# Designing a minibinder for an HTH merR-type domain

The target is an HTH merR-type domain-containing protein from Desulfobacterales.

Target sequence: MNIQDYSIGDTAKFSGASMKQIRNWEAKGYIPTADRVVSGDRSYRRFNLKQLELITSIKNLLDEGYTLPAAAEKAASEMR

Starting binder: SSLKEEVEEFVRTARRIIDLILKRLVRKGKISESEAERLRREFSEMLSSLEREAERAEEALEAAQ

The two are predicted to dock like this:
């Protein structure tokens, strides 16, 4: 069932984080590596609902003044 | 896992995301606290209705077996 399959653009829109932030957080290991879908000669990130929840929480914590490492740890802890 | 269990997990996650989004909209001044509370209740009722529908669908499938 694909109701939890979001593009990076939609993930950014709903979470309030920029696409650049989402890519950076993935690269630094603060969020799980997103699944990839190949279309033509490109691959695109796909996010599920739990990943959207995590990214949205991190963004909210950053807006509250947490550092990125602290925001990522706190967000992950609250979802556990 | 059953249809009911899958829908319950979806609803739980959706409630958390909706709460996070509404919180940000209040902080940014896009909506008031009272508007956010109203929307939270409306979404919560929709999600509860979905849970009830999933339970009924599962019962109907079991009765057909």
């Amino acid at each position: 069932m694909n109701i939890q399959d979001y593009s990076i653009g939609d993930t950014a829109k709903f979470s309030g984080a920029s696409m650049k932030q989402i890519r950076n957080w993935e690269a630094k290991g603060y969020i799980p590596t997103a699944d990839r879908v190949v279309s033509g000669d490109r691959s695109y990130r796909r996010f599920n609902l739990k990943q959207l929840e995590l990214i949205t929480s991190i963004k909210n914590l950053l807006d509250e003044g947490y550092t990125l490492p602290a925001a990522a740890e706190k967000a992950a802890s609250e979802m556990r | 896992s059953s249809l009911k269990e899958e829908v319950e997990e979806f609803v739980r996650t959706a409630r958390r995301i909706i709460d996070l989004i509404l919180k940000r909209l209040v902080r940014k001044g896009k909506i008031s606290e009272s508007e956010a509370e109203r929307l939270r209740r409306e979404f919560s009722e929709m999600l509860s209705s979905l849970e009830r529908e999933a339970e009924r669908a599962e019962e109907a499938l079991e009765a057909a077996q």

All structures and shifts in binding described here are computed predictions, and none has been confirmed by measurement.

## The contact face of binder helix 1

True or false: changing binder phenylalanine 10 to leucine and isoleucine 21 to valine weakens binding.

Prediction: True, modelled binding weakens. Binder Phe10 rests against target Ile3 and Leu49, while Ile21 grazes target Phe14 and Thr56. The variant cannot be placed reliably, perhaps because both smaller side chains offer less hydrophobic surface. The starting design remains the incumbent, the best so far and the basis for the next variant.

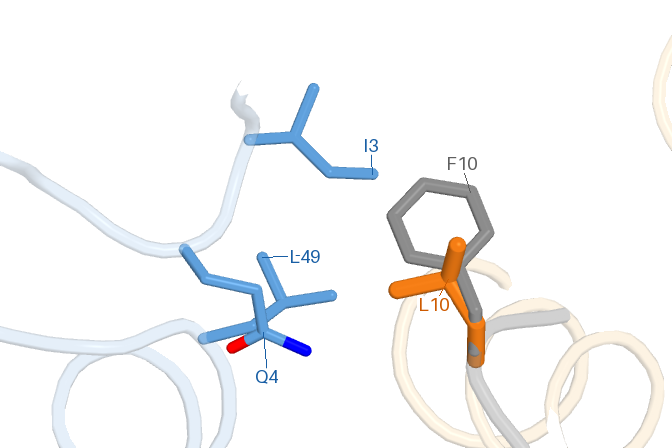
Phenylalanine 10 to leucine beside target Ile3, Gln4 and Leu49, with the old side chain gray, the new one orange and target residues blue. Throughout, dashed lines are the polar contacts of just the one model drawn; the description keeps to bonds found in a majority of the models.

Would changing binder glutamate 9 to arginine and leucine 20 to valine give a stronger or a weaker candidate?

Prediction: Far weaker, the calculation suggests, with no dependable binding arrangement. Binder Leu20 lies against target Thr56 and Ser57, which a shorter valine may not reach. Binder Glu9 lightly contacts target Lys50, which could repel an arginine.

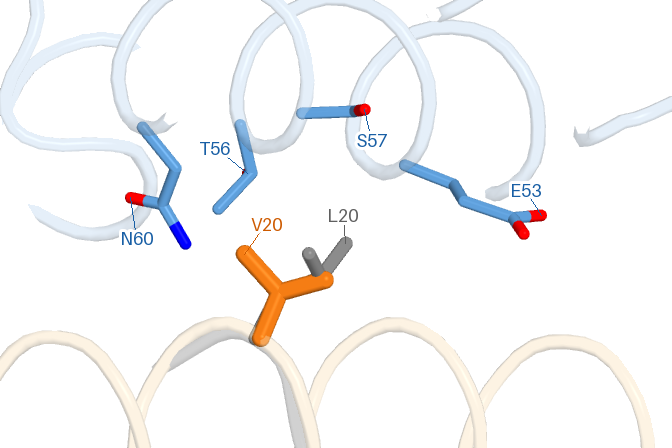
Leucine 20 to valine, overlaid on the incumbent's pose, with target Glu53, Thr56, Ser57 and Asn60.

Which way does binding move on changing binder arginine 16 to methionine and arginine 24 to asparagine?

Prediction: Computed binding moves sharply downward. Binder Arg16 forms a salt bridge with target Glu53, and Arg24 hydrogen-bonds to the target backbone at Phe14 and Ser15. The new contacts are uncertain, but methionine lacks the charge and asparagine probably lacks the reach.

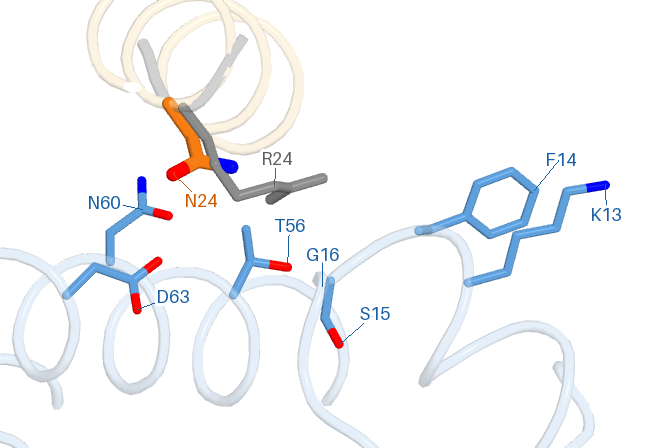
Arginine 24 to asparagine, overlaid on the incumbent's pose, with target residues including Phe14, Ser15 and Asp63.

How is recognition of the target affected by changing binder phenylalanine 10 to methionine and glutamate 58 to glutamine?

Prediction: Recognition is expected to improve, and both changes enter the incumbent. Binder Met10 only brushes target Met1 and Leu49, whereas Phe10 sits against target Ile3 and Leu49. Binder position 58, on helix 2, has no lasting target contact in either form. Flexible methionine may suit this patch, but the contacts do not explain the gain, and neither change can be credited alone.

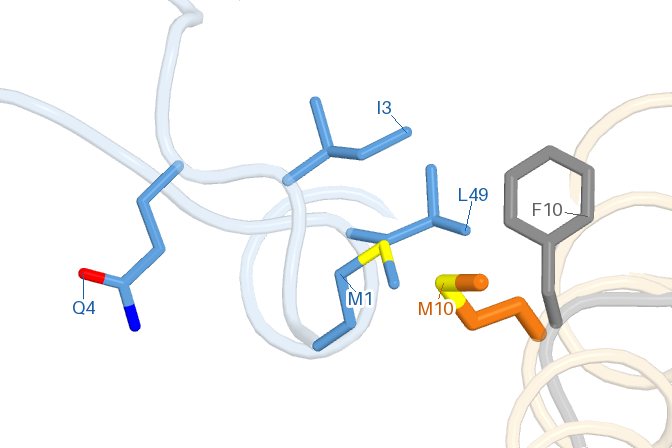
Phenylalanine 10 to methionine, with target Met1, Ile3, Gln4 and Leu49.

What verdict would you give changing binder glutamate 6 to lysine and isoleucine 21 to glutamine?

Prediction: Very unfavourable; predicted binding drops steeply, and the binder's placement becomes uncertain. Binder Glu6 hydrogen-bonds to the backbone of target Met1, a link that reversing the charge could break. Glutamine also puts a polar group where binder Ile21 skims target Phe14 and Thr56.

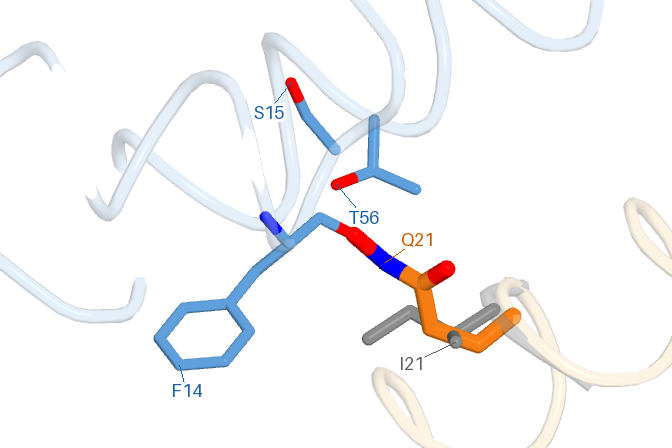
Isoleucine 21 to glutamine, with target Phe14, Ser15 and Thr56.

## Around the middle of helix 1

True or false: changing binder alanine 14 to isoleucine and leucine 20 to asparagine weakens binding.

Prediction: True, modelled binding is much weaker, and no trustworthy complex emerges. Isoleucine may crowd the spot where binder Ala14 just reaches target Leu49. Polar asparagine is probably a poor substitute for binder Leu20 against target Thr56 and Ser57.

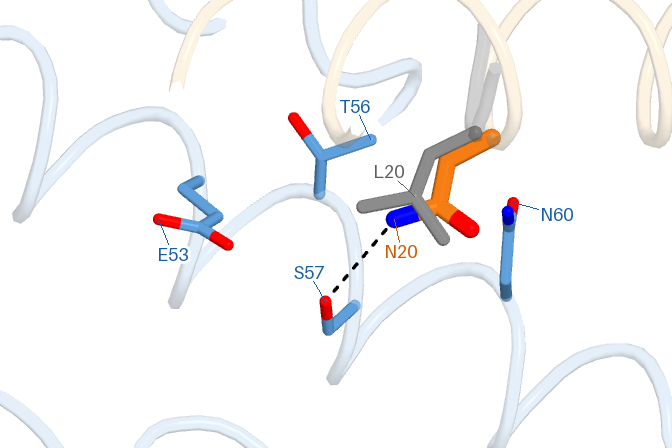
Leucine 20 to asparagine, with target Glu53, Thr56, Ser57 and Asn60.

Would changing binder glutamate 6 to aspartate and isoleucine 17 to tyrosine give a stronger or a weaker candidate?

Prediction: A much weaker one is expected. Binder Ile17 nestles among target Leu49, Leu52 and Glu53, where a tyrosine ring may not fit. The shorter binder Asp6 might also lose the hydrogen bond to target Met1. Without a reliable structure for the variant, both reasons are tentative.

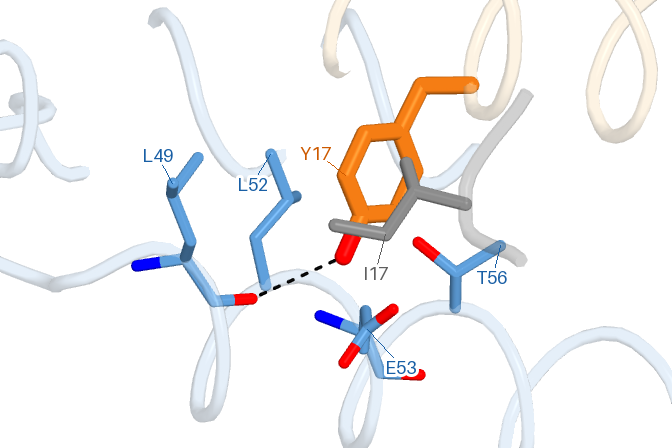
Isoleucine 17 to tyrosine, with target Leu49, Leu52, Glu53 and Thr56.

Which way does binding move on changing binder arginine 16 to methionine and isoleucine 21 to methionine?

Prediction: Steeply downward in the model, which finds no convincing fit. Binder Arg16 lies against target Glu53, so methionine removes a complementary charge. Binder Met21 may also sit differently from branched isoleucine near target Phe14 and Thr56. Either change could be responsible.

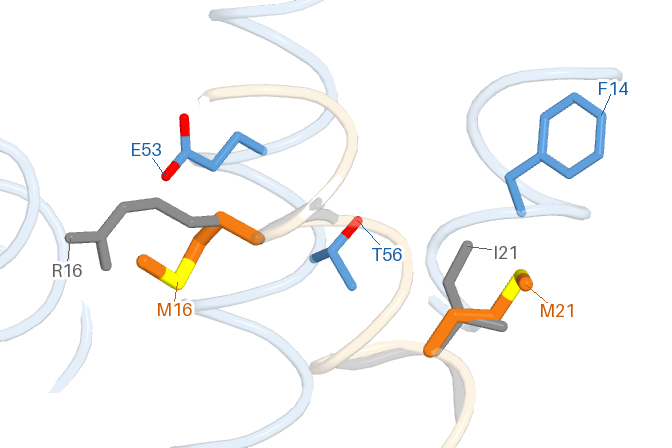
Arginine 16 to methionine and isoleucine 21 to methionine, overlaid on the incumbent's pose, with target Phe14, Glu53 and Thr56.

What happens to recognition on changing binder isoleucine 17 to valine and serine 34 to glutamate?

Prediction: Computed recognition improves, and both changes are carried forward. Binder Val17 keeps isoleucine's contacts with target Leu49, Leu52 and Glu53, while binder position 34 has no stable partner on the target before or after. Target Glu53 now meets binder Leu20 instead of Thr13. The smaller valine may let the helix settle differently, though Glu34 could also contribute.

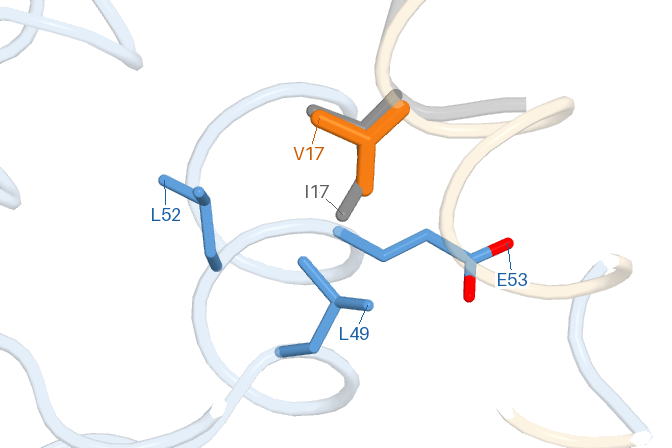
Isoleucine 17 to valine, with target Leu49, Leu52 and Glu53.

## The flanks of the interface and the surface beyond

What is your verdict on changing binder methionine 10 to valine and arginine 24 to leucine?

Prediction: Strongly unfavourable; expected binding falls, and the variant has no well-defined placement. In this incumbent, binder Met10 leans on target Ile3 and Arg24 forms a salt bridge with target Asp63. Leucine cannot make that bridge, and valine may be too short to replace methionine.

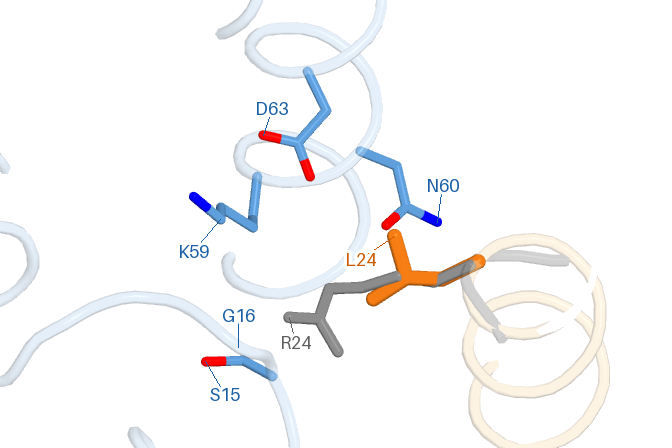
Arginine 24 to leucine, overlaid on the incumbent's pose, with target Ser15, Gly16, Lys59, Asn60 and Asp63.

True or false: changing binder glutamate 9 to leucine and arginine 27 to glycine weakens binding.

Prediction: True, and the predicted loss is large. Binder Glu9's salt bridge with target Lys50 disappears, as do Arg27's light contacts with target Asn60, Asp63 and Glu64. Neither replacement holds on to the target, and target Glu53 shifts back from binder Leu20 to Thr13. Lost charge pairing is a plausible cause, and glycine may also loosen the helix.

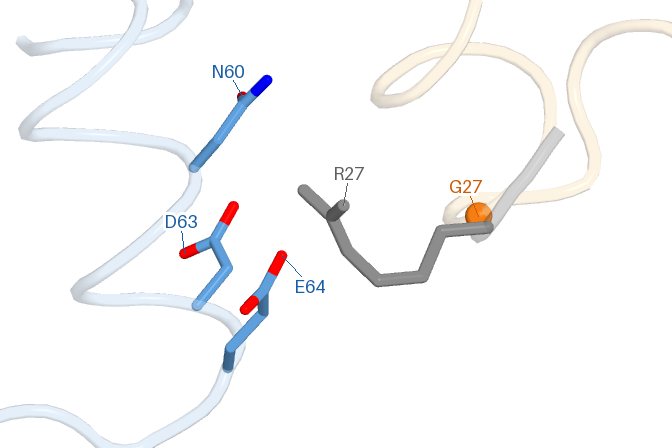
Arginine 27 to glycine, with target Asn60, Asp63 and Glu64.

Would changing binder glutamate 45 to arginine and serine 49 to aspartate give a stronger or a weaker candidate?

Prediction: Neither; modelled binding seems equivalent, so the incumbent stays. These helix 2 positions make no persistent target contact before or after, which probably explains their tolerance of new charges.

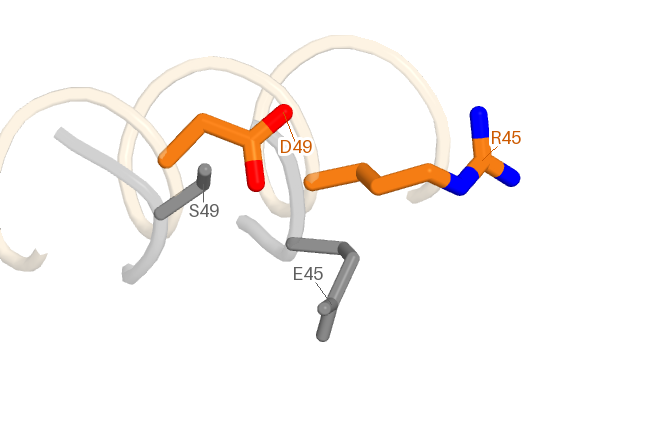
Glutamate 45 to arginine and serine 49 to aspartate, with no target residue near enough to draw.

Which way does binding move on changing binder glutamate 9 to histidine and valine 17 to alanine?

Prediction: Far downward, as computed, with the new contacts unresolved. Mostly neutral histidine is unlikely to preserve binder Glu9's salt bridge with target Lys50. Alanine may leave a gap where binder Val17 meets target Leu49, Leu52 and Glu53.

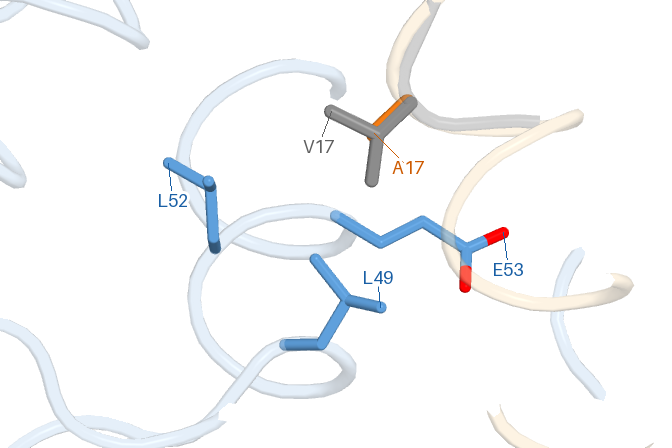
Valine 17 to alanine, overlaid on the incumbent's pose, with target Leu49, Leu52 and Glu53.

How does recognition respond to changing binder isoleucine 21 to leucine and arginine 24 to tyrosine?

Prediction: Modelled recognition suffers badly, leaving no credible bound arrangement. Tyrosine cannot reproduce binder Arg24's salt bridge with target Asp63. Leucine also alters the shape at binder position 21, close to target Phe14 and Thr56, so the lost charge may be only part of the cause.

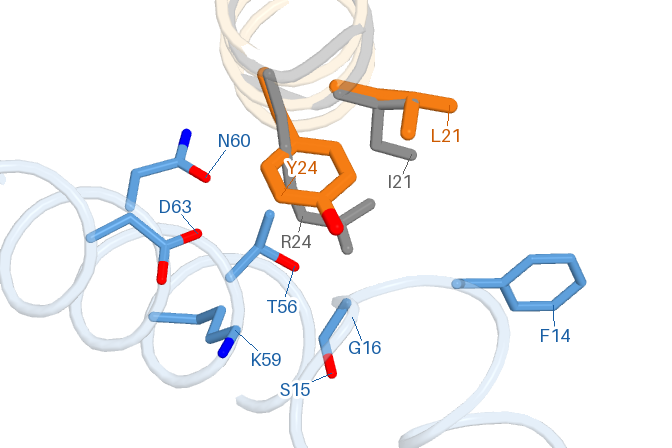
Arginine 24 to tyrosine and isoleucine 21 to leucine, overlaid on the incumbent's pose, with target residues including Phe14, Thr56 and Asp63.

What verdict would you give changing binder leucine 25 to aspartate and arginine 41 to glutamine?

Prediction: Favourable; predicted binding rises, and this variant becomes the incumbent. Neither position engages the target consistently, before or after. Elsewhere, binder Met10 gains contact with target Gln4, while Val17 loses contact with target Leu49. The effect appears indirect, and these shifts do not clearly explain it.

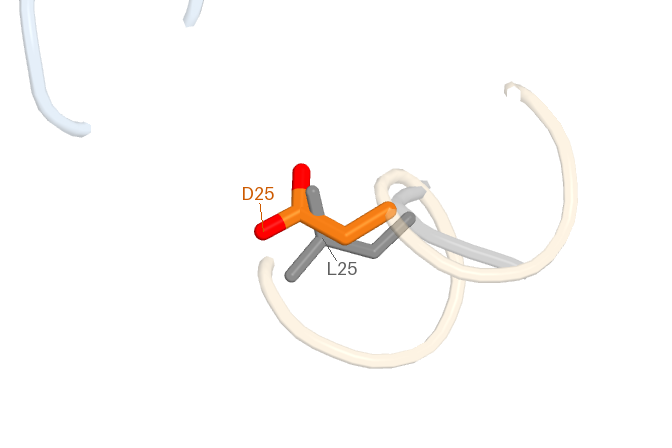
Leucine 25 to aspartate, with no target residue near enough to draw.

## Toward the helix ends

True or false: changing binder leucine 3 to isoleucine and serine 44 to glycine weakens binding.

Prediction: False; computed binding hardly shifts, and the incumbent is kept. Old and new residues alike lack sustained target contacts, so the interface probably feels little difference.

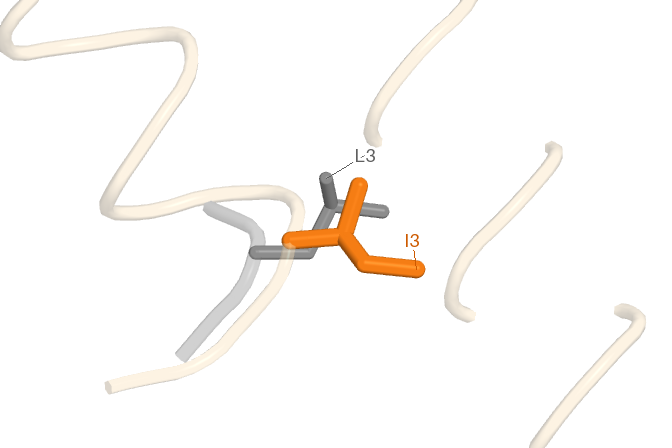
Leucine 3 to isoleucine, with no target residue close enough to show.

Would changing binder methionine 10 to valine and arginine 27 to isoleucine give a stronger or a weaker candidate?

Prediction: Far weaker, according to the model, which cannot settle on a placement. Binder Met10 now lies against target Ile3 and Gln4, while Arg27 rests on target Glu64 and forms a salt bridge with it. Valine's shorter reach and isoleucine's lack of charge could undermine both ends of the interface.

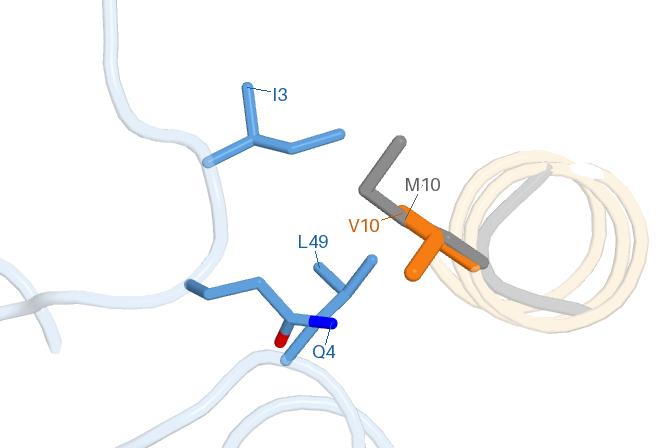
Methionine 10 to valine, overlaid on the incumbent's pose, with target Ile3, Gln4 and Leu49.

Which way does binding move on changing binder glutamate 33 to arginine and serine 49 to aspartate?

Prediction: Nowhere; expected binding stays about flat, and neither change is kept. Both helix 2 positions remain without a regular partner on the target, which is probably why their charges matter little.

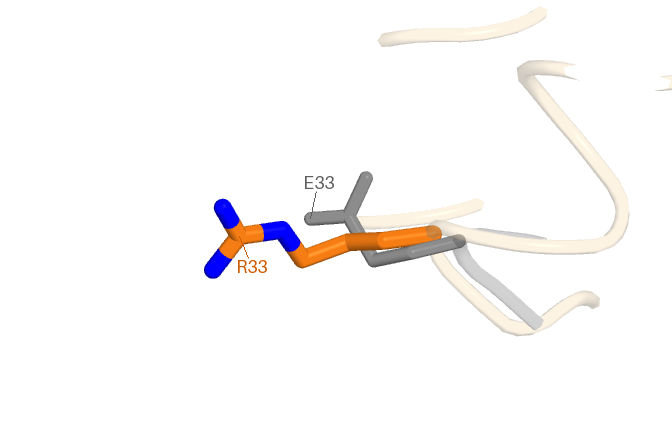
Glutamate 33 to arginine, with no target residue close enough to show.

## The whole interface

The best design overall carries phenylalanine 10 to methionine, isoleucine 17 to valine, leucine 25 to aspartate, serine 34 to glutamate, arginine 41 to glutamine and glutamate 58 to glutamine. It is predicted to bind far better than the start, through a confidently modelled interface.

Final binder: SSLKEEVEEMVRTARRVIDLILKRDVRKGKISEEEAERLRQEFSEMLSSLEREAERAQEALEAAQ

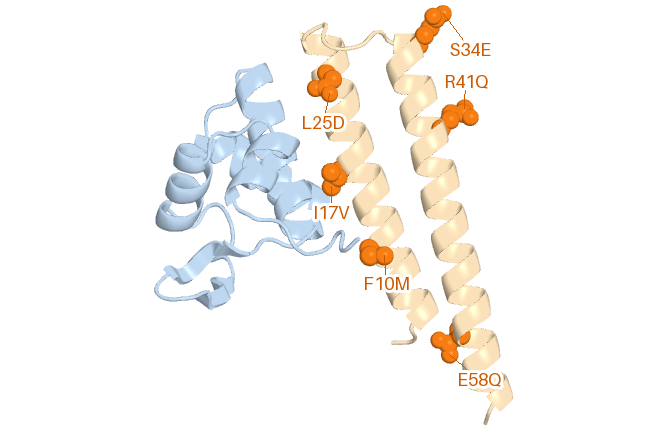
The final complex, with the target pale blue, the binder pale orange and side chains that differ from the start as orange spheres.

The predictions favour a largely hydrophobic stripe along binder helix 1. Met10 meets target Ile3 and Gln4, Thr13 meets target Leu49, Lys50 and Glu53, and Val17 meets target Leu52 and Glu53. Binder Leu20 covers target Thr56 and Ser57, and its backbone hydrogen-bonds to target Asn60.

Around that stripe, they favour long, charged side chains. Binder Glu9, Arg16, Arg27 and Lys28 pair with target Lys50, Glu53, Glu64 and Asp63 respectively, although Arg16 also sits near the like charge of target Lys50. Binder Arg24 reaches the target backbone at Phe14 and Ser15.

On the binder, the predictions argue against removing the charges at 9, 16, 24 or 27, replacing Glu6, Leu20 or Ile21, or using leucine or valine at 10. Position 17 seems to want a medium, branched side chain rather than alanine or tyrosine. Because the changes come in pairs, each of these preferences is an inference. The positions tried on helix 2 appear more tolerant, and every improved variant includes a change there, so the predictions also favour exploring beyond the contact face.